Scientist: The target is ketosteroid isomerase from Alphaproteobacteria: MASFPPNTGTARTTDTAETNKAIVRRAFEEWANGGTRFFDILDDKAKWTIAGSGTSAQTFHDRNAFLAGGYGPIADRFATPMKPEVLGIYADGDEVIIRWDGAAEMKDGQTYRNSYAWFFRMRSGKVIEATAFLDLPTYDAALDGKPLPPWPTI

The starting minibinder is: GELTEEELKTDFLTFFLYFIRQYKKKTGRPGLSVDDFKPEIKGDTLYITLPSGGVVEVSAEDAVKHRRLAKASPKESMEFLLSFIERQ

The predicted pose of the binder on its target:
């Protein structure tokens, strides 16, 4: 209970794990089919954390900061749109977890591949907080215009 | 058309986020975060207070130039941003 008045205005039963999974699954399907609006799923004030260490690990404090500093820079390296392949979507309460692989052809002729685990906290059909796990050495090499590390098949 | 106030703020935000990344690389301090820098927009100029206490000035023209470089060439974007770090 977030407030001391009676439970008027508390979380609605329509924000179930299955509803959240369906919203996220649809967004990924649209992206995989050439959609360009995946990040409309983010609330304007959504926080996005790139987890781990190194120069690119950080928290963006709203959707615009994430687009400008997180997604935009890597997308600017791509000659073809990112192609996500969802390996699994899981939900527990307000949190949705997505395992997915991404691939894109880069403007410099290299093939970008990465593996992601995204943790989305949902509220009212929007992501209000995200944590992204991915291979940062590959991400950083792509951002810097360097040779990408070999992508193992294991 | 002409750059709106919101478009300029976006260009300054983009400059700032690219700058932080390059600052962390150049100084060997990957543990720095956005919160270790203090950006402030006054008129058509972005001021970035560094963790050292030094201040970097970024004009509207600088921010627009960087946006174009960033889309065209990661190397030119990096070199441009480094020039702001190396001024001090």
């Amino acid at each position: 209970m977030a407030s001391f008045p009676p439970n008027t205005g508390t979380a609605r039963t329509t924000d179930t794990a299955e509803t959240n999974k369906a919203i996220v699954r649809r967004a990924f399907e649209e992206w995989a089919n050439g959609g360009t609006r995946f990040f409309d799923i983010l609330d304007d004030k959504a926080k996005w954390t790139i987890a781990g260490s190194g120069t690119s690990a950080q928290t963006f404090h709203d959707r615009n900061a994430f687009l400008a500093g997180g997604y935009g820079p890597i997308a600017d390296r791509f000659a073809t749109p990112m192609k996500p392949e969802v390996l699994g979507i899981y939900a527990d309460g307000d949190e949705v977890i997505i395992r997915w692989d991404g691939a894109a052809e880069m403007k410099d002729g290299q093939t970008y591949r990465n593996s992601y685990a995204w943790f989305f906290r949902m509220r009212s059909g929007k992501v209000i907080e995200a944590t992204a796990f991915l291979d940062l050495p590959t991400y950083d090499a792509a951002l810097d215009g360097k040779p990408l590390p070999p992508w193992p098949t294991i | 058309g002409e750059l709106t106030e919101e478009e300029l703020k976006t260009d300054f935000l983009t400059f700032f986020l690219y700058f932080i990344r390059q600052y962390k690389k150049k100084t060997g301090r990957p543990g720095l975060s956005v919160d270790d820098f203090k950006p402030e927009i006054k008129g058509d100029t972005l001021y970035i207070t560094l963790p050292s206490g030094g201040v970097v000035e970024v004009s509207a023209e600088d921010a627009v130039k960087h946006r174009r470089l960033a889309k065209a060439s990661p190397k030119e974007s990096m070199e441009f941003l480094l020039s702001f770090i190396e001024r001090q």

Everything said here about structures and binding comes from computed predictions, not measurements.

Statement: R21K would impair recognition of the target. True?

Colleague: True, predicted recognition suffers badly. Arg21, in the binder's first helix, forms salt bridges with target Asp140 and Asp144, hydrogen-bonds to Ser56 and rests against Leu143. With lysine, no reliable complex emerges. The charge is kept, so arginine's broad, branched tip probably matters for reaching several partners at once.

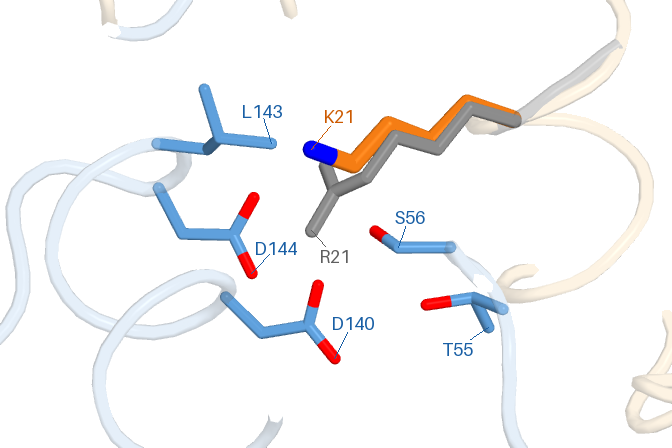
R21K overlaid on the reference pose, with the old side chain gray, the new one orange, and target Thr55, Ser56, Asp140, Leu143 and Asp144 blue. Only one of the repeated predictions is pictured each time, with dashes for its possible hydrogen bonds; a bond that most other predictions lack is treated as absent in the text.

Scientist: Could K24W strengthen binding?

Colleague: No, predicted binding drops sharply. Binder Lys24 lies against target Thr55 and hydrogen-bonds to its backbone. Tryptophan leaves the binder without a convincing placement, perhaps because a rigid ring cannot copy lysine's flexible reach into that loop.

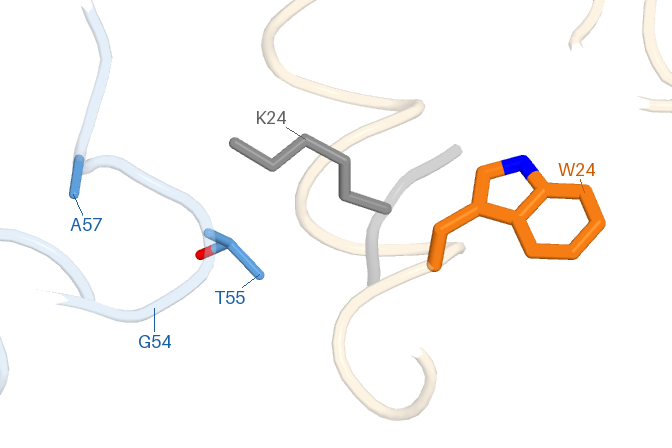
K24W overlaid on the reference pose, near target Gly54, Thr55 and Ala57.

Scientist: Does A70L bind better or worse than the reference, our best design so far?

Colleague: Much worse, by prediction. Ala70, in the binder's second helix, hydrogen-bonds through its backbone to target Arg77. The leucine mutant finds no dependable binding position, so extra bulk may hinder that close approach.

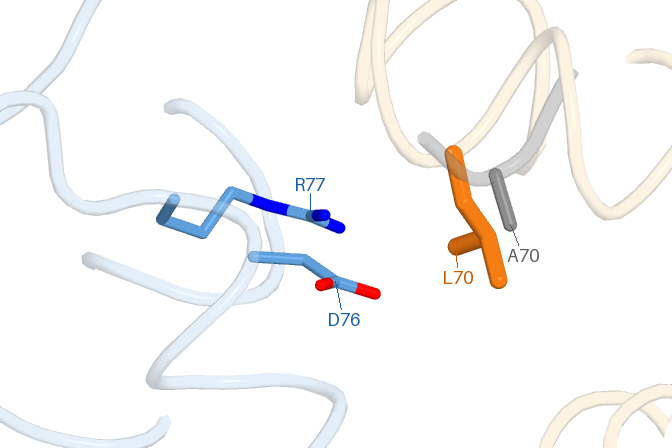
A70L beside target Asp76 and Arg77.

Scientist: M78D would weaken recognition. True?

Colleague: True, the model has it weakening. Met78, in the binder's third helix, has no stable target contact, and aspartate only grazes target Arg77 and Leu143. Binder Tyr18 gains a hydrogen bond to target Asp76, but binder Leu17 loses target Phe60, and the Ala70 backbone bond goes. The cost may be indirect, through a shift in how the binder sits.

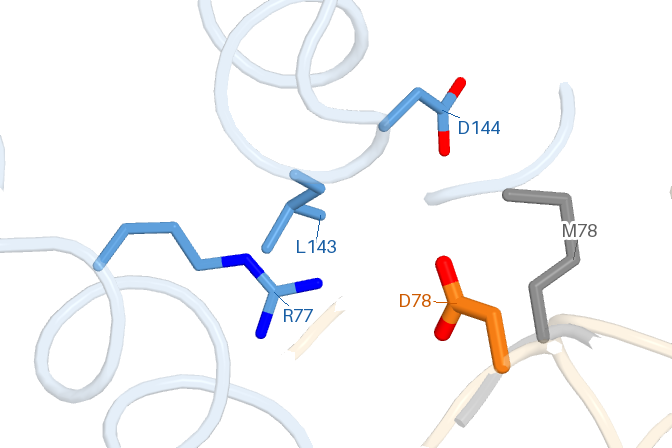
M78D near target Arg77, Leu143 and Asp144.

Scientist: Might A70Y boost binding?

Colleague: No, it is expected to reduce binding greatly. Tyrosine keeps the backbone bond to target Arg77 and adds packing against Asp76 and Arg77, while binder Met78 meets target Asp144. These gains don't explain the decline, though the ring may be awkward to accommodate.

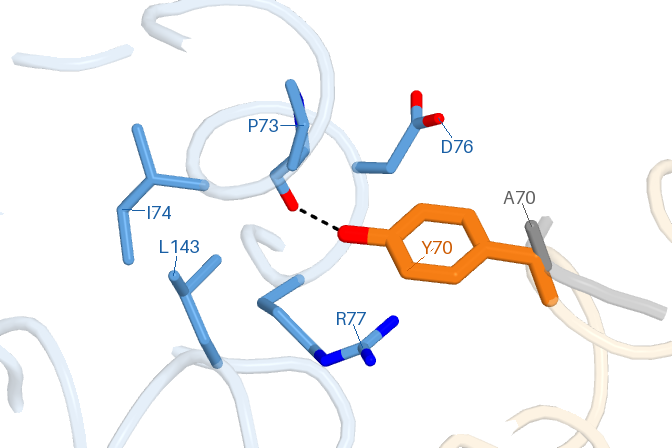
A70Y with target Pro73, Ile74, Asp76, Arg77 and Leu143.

Scientist: Tell me whether Y18F comes out better or worse than the reference.

Colleague: Far worse in predicted binding. Either ring, on the binder's first helix, sits against target Pro73. Binder Lys24 even gains a hydrogen bond to the target's Ala57 backbone, and binder Met78 touches target Asp144. The missing hydroxyl seems important, but the contacts don't show why.

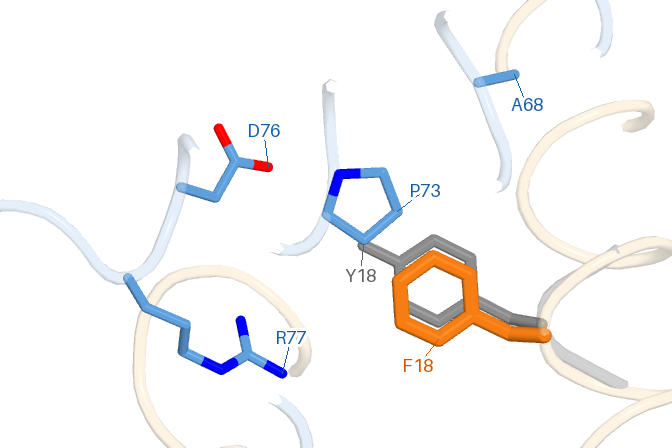
Y18F with target Ala68, Pro73, Asp76 and Arg77.

Scientist: Is it true that R21T would impair recognition?

Colleague: Yes, severely in the model, which settles on no trustworthy complex. Threonine is uncharged and presumably too short to replace arginine's links to target Ser56, Asp140 and Asp144.

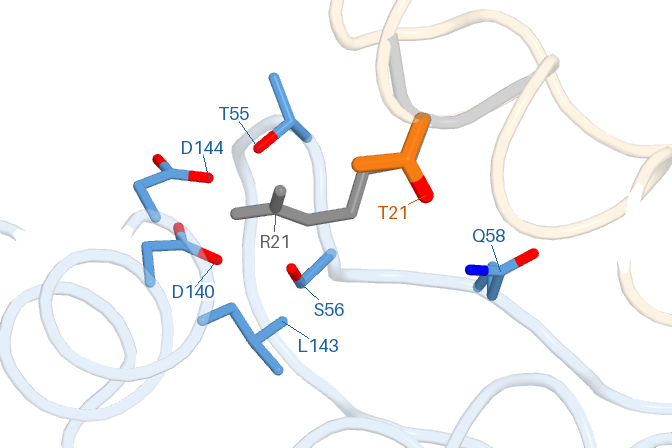
R21T overlaid on the reference pose, near target Thr55, Ser56, Gln58, Asp140, Leu143 and Asp144.

Scientist: Could T14I tighten binding?

Colleague: Yes, predicted binding improves, and this mutant becomes the reference. Thr14, in the binder's first helix, only brushes target Ala68, whereas isoleucine packs against it. A larger, nonpolar side chain plausibly suits alanine's methyl group. Binder Tyr18 also gains a hydrogen bond to target Asp76, and the backbone of binder Lys71 gains one to target Arg77.

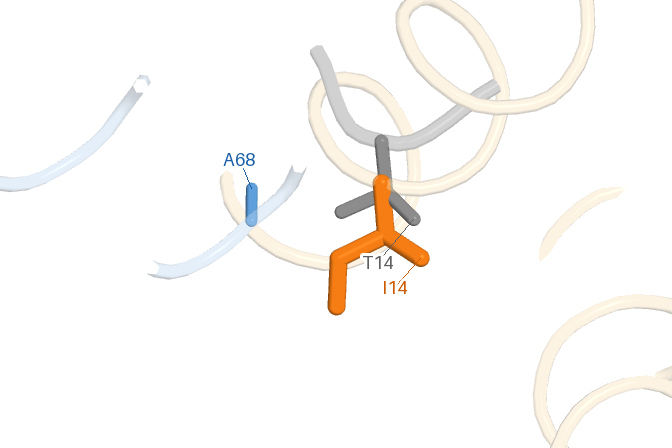
T14I beside target Ala68.

Scientist: Is A70S better or worse than that new reference?

Colleague: Worse, the prediction says. Serine retains the backbone bond to target Arg77, but the newly gained hydrogen bonds from binder Tyr18 and Lys71 disappear. Even an added hydroxyl may disturb the local fit.

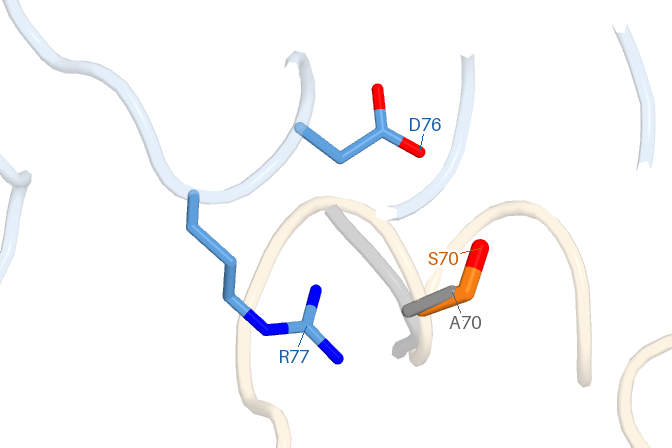
A70S beside target Asp76 and Arg77.

Scientist: Statement: R21Q would hurt recognition. True?

Colleague: True, a large loss is predicted, with no clear binding arrangement. In this reference, arginine also leans on target Thr55. Glutamine can donate hydrogen bonds, but it is shorter and neutral, likely a poor match for the target's Asp140 and Asp144.

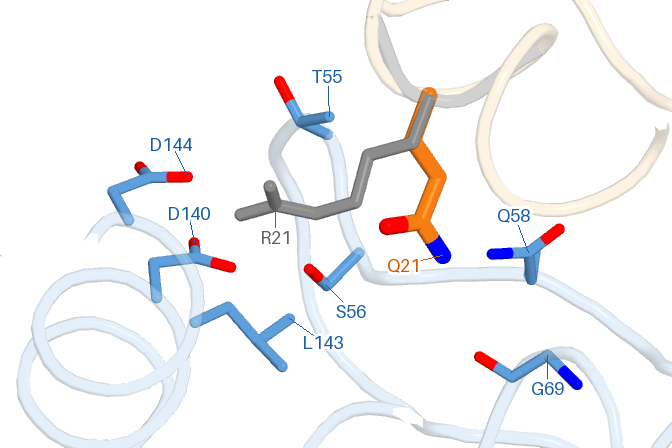
R21Q overlaid on the reference pose, near target Thr55, Ser56, Gln58, Gly69, Asp140, Leu143 and Asp144.

Scientist: Could L17F increase affinity?

Colleague: Yes, predicted affinity rises greatly, and the swap joins T14I in the reference. On the binder's first helix, leucine and phenylalanine both touch target Phe60, Ala65, Ala68 and Gly69. The broad ring probably fills the space over those small residues better and suits the aromatic Phe60. Meanwhile binder Pro30 gains contact with target Thr55, and binder Lys25 loses it.

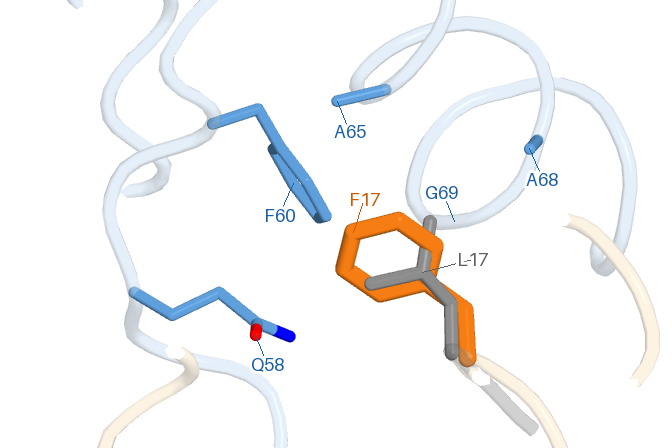
L17F with target Gln58, Phe60, Ala65, Ala68 and Gly69.

Scientist: Does Y18M leave binding better or worse than the reference?

Colleague: Considerably worse, as modelled. Methionine still meets target Pro73 but loses the hydrogen bond to Asp76. Binder Phe17 lets go of target Ala68, and binder Pro30 of target Thr55, although binder Lys25 and Met78 pick up target Thr55 and Asp144, respectively. Together with Y18F, this suggests that nonpolar contact with the proline isn't enough.

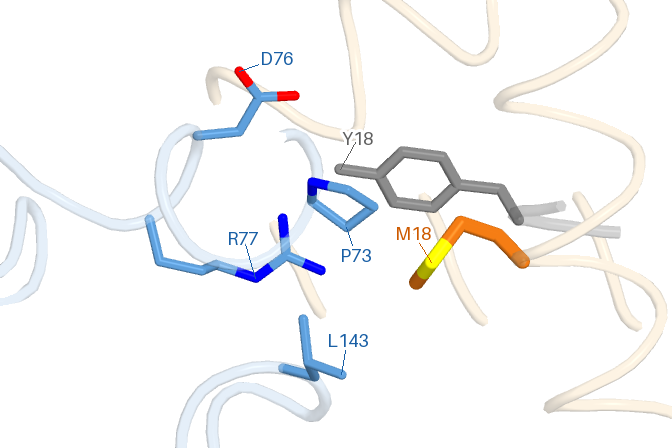
Y18M with target Pro73, Asp76, Arg77 and Leu143.

Scientist: R21S would impair recognition. Is that so?

Colleague: Yes, computed recognition declines. Serine holds none of arginine's contacts, though binder Lys25 regains target Thr55. The drop is milder than for the other swaps here, possibly because the reference now grips better at binder Phe17, but that comparison isn't tested directly.

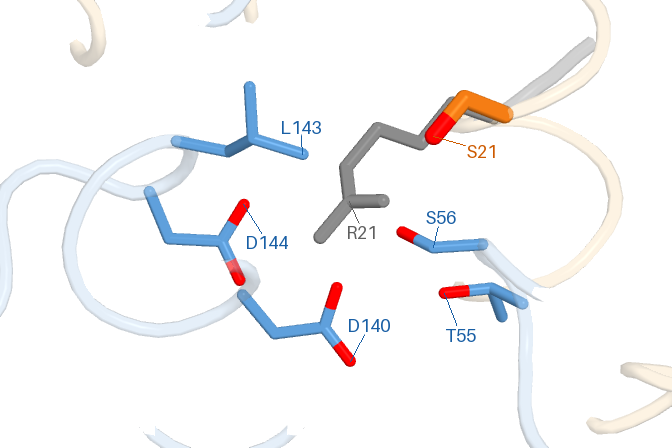
R21S near target Thr55, Ser56, Asp140, Leu143 and Asp144.

Scientist: Can F17A improve binding?

Colleague: No, predicted binding falls steeply. Alanine loses target Phe60 and Ala65 and just skims Ala68 and Gly69. A methyl group presumably leaves most of that nonpolar patch uncovered.

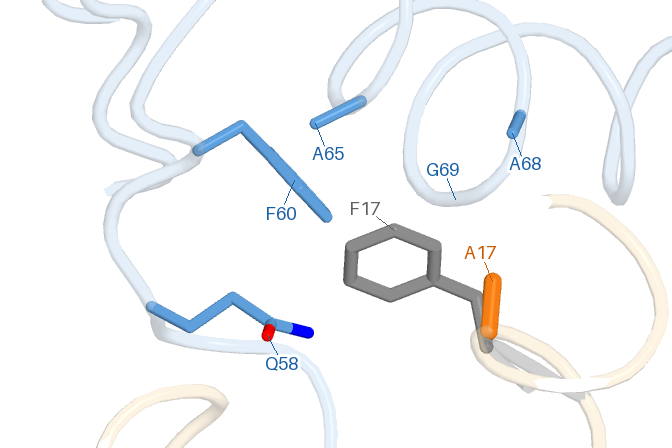
F17A with target Gln58, Phe60, Ala65, Ala68 and Gly69.

Scientist: And F17I, better or worse than the reference?

Colleague: Much worse, according to the model. Isoleucine reaches target Phe60 and Gly69 but misses Ala65 and Ala68. Binder Leu13 gains target Ala65, and binder Lys25 replaces Pro30 against target Thr55. Target Asp76 loses its hydrogen bond with binder Tyr18 and its salt bridge with binder Arg67. Shape appears to matter as well as hydrophobicity: a side chain branching near the backbone covers this patch poorly.

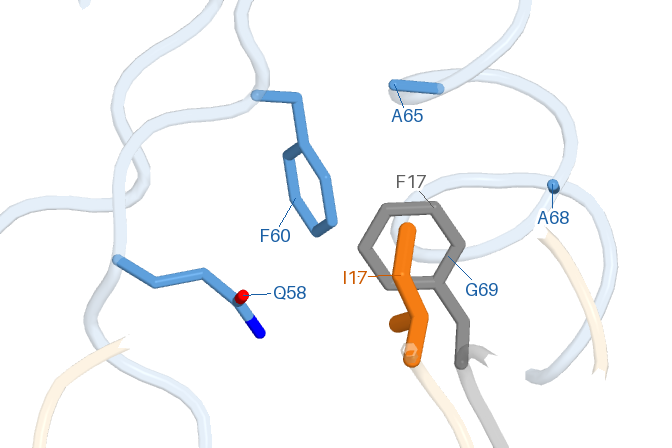
F17I with target Gln58, Phe60, Ala65, Ala68 and Gly69.

Scientist: Statement: K25A would impair recognition. True?

Colleague: True, recognition is predicted to weaken. Lys25, in the binder's first helix, forms a salt bridge with target Asp144 but also sits near the like-charged target Lys146. Alanine has no lasting target contact, so the attraction apparently outweighs the repulsion.

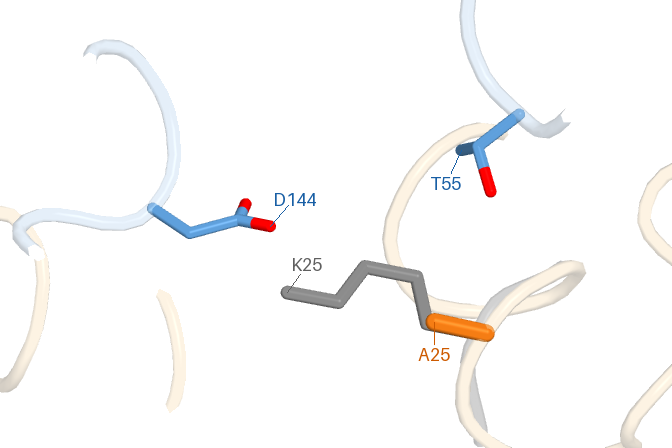
K25A near target Thr55 and Asp144.

Scientist: Could A70E boost binding?

Colleague: No, a large reduction is predicted. Glutamate forms a salt bridge with target Arg77, but the backbone bond to that residue goes. Also lost are binder Tyr18's bond to target Asp76, binder Lys71's backbone bond to target Lys107, and binder Pro30's contact with target Thr55, which binder Lys25 now touches. As with the other swaps here, a larger side chain seems to spoil the fit.

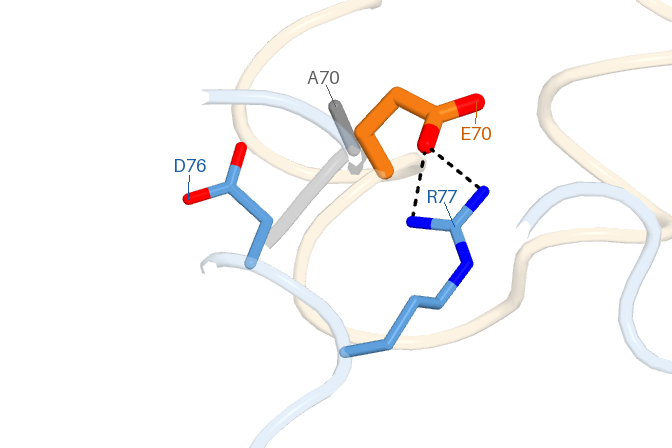
A70E beside target Asp76 and Arg77.

Scientist: Which design is best overall?

Colleague: The T14I/L17F mutant, predicted to bind far better than the start, with a confidently modelled interface: GELTEEELKTDFLIFFFYFIRQYKKKTGRPGLSVDDFKPEIKGDTLYITLPSGGVVEVSAEDAVKHRRLAKASPKESMEFLLSFIERQ

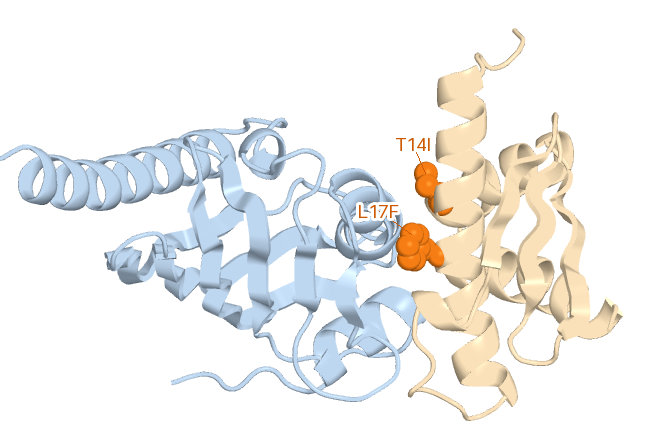
The whole final complex, with the target pale blue, the binder pale orange and the side chains that differ from the start as orange spheres.

Scientist: So what does this target want from a binder?

Colleague: The predictions favor a first helix that combines nonpolar packing with positive charge. They prefer phenylalanine at binder position 17, over target Phe60, Ala65, Ala68 and Gly69, and isoleucine at 14, alongside binder Leu13 against target Ala68. Position 18 does best with tyrosine, which meets target Pro73 and Asp76. Binder Arg21 and Lys25 answer the target's acidic Asp140 and Asp144, while binder Lys24 holds the target's Thr55 backbone. In the second helix, alanine is favored at 70, where the binder's backbone approaches target Arg77.

They argue against replacing binder Arg21, even with lysine, and against small or beta-branched residues at 17, purely nonpolar ones at 18, tryptophan at 24, removing the charge at 25, anything larger than alanine at 70, and aspartate in place of Met78. A new contact, even a salt bridge, can come with weaker predicted binding when others around it are lost.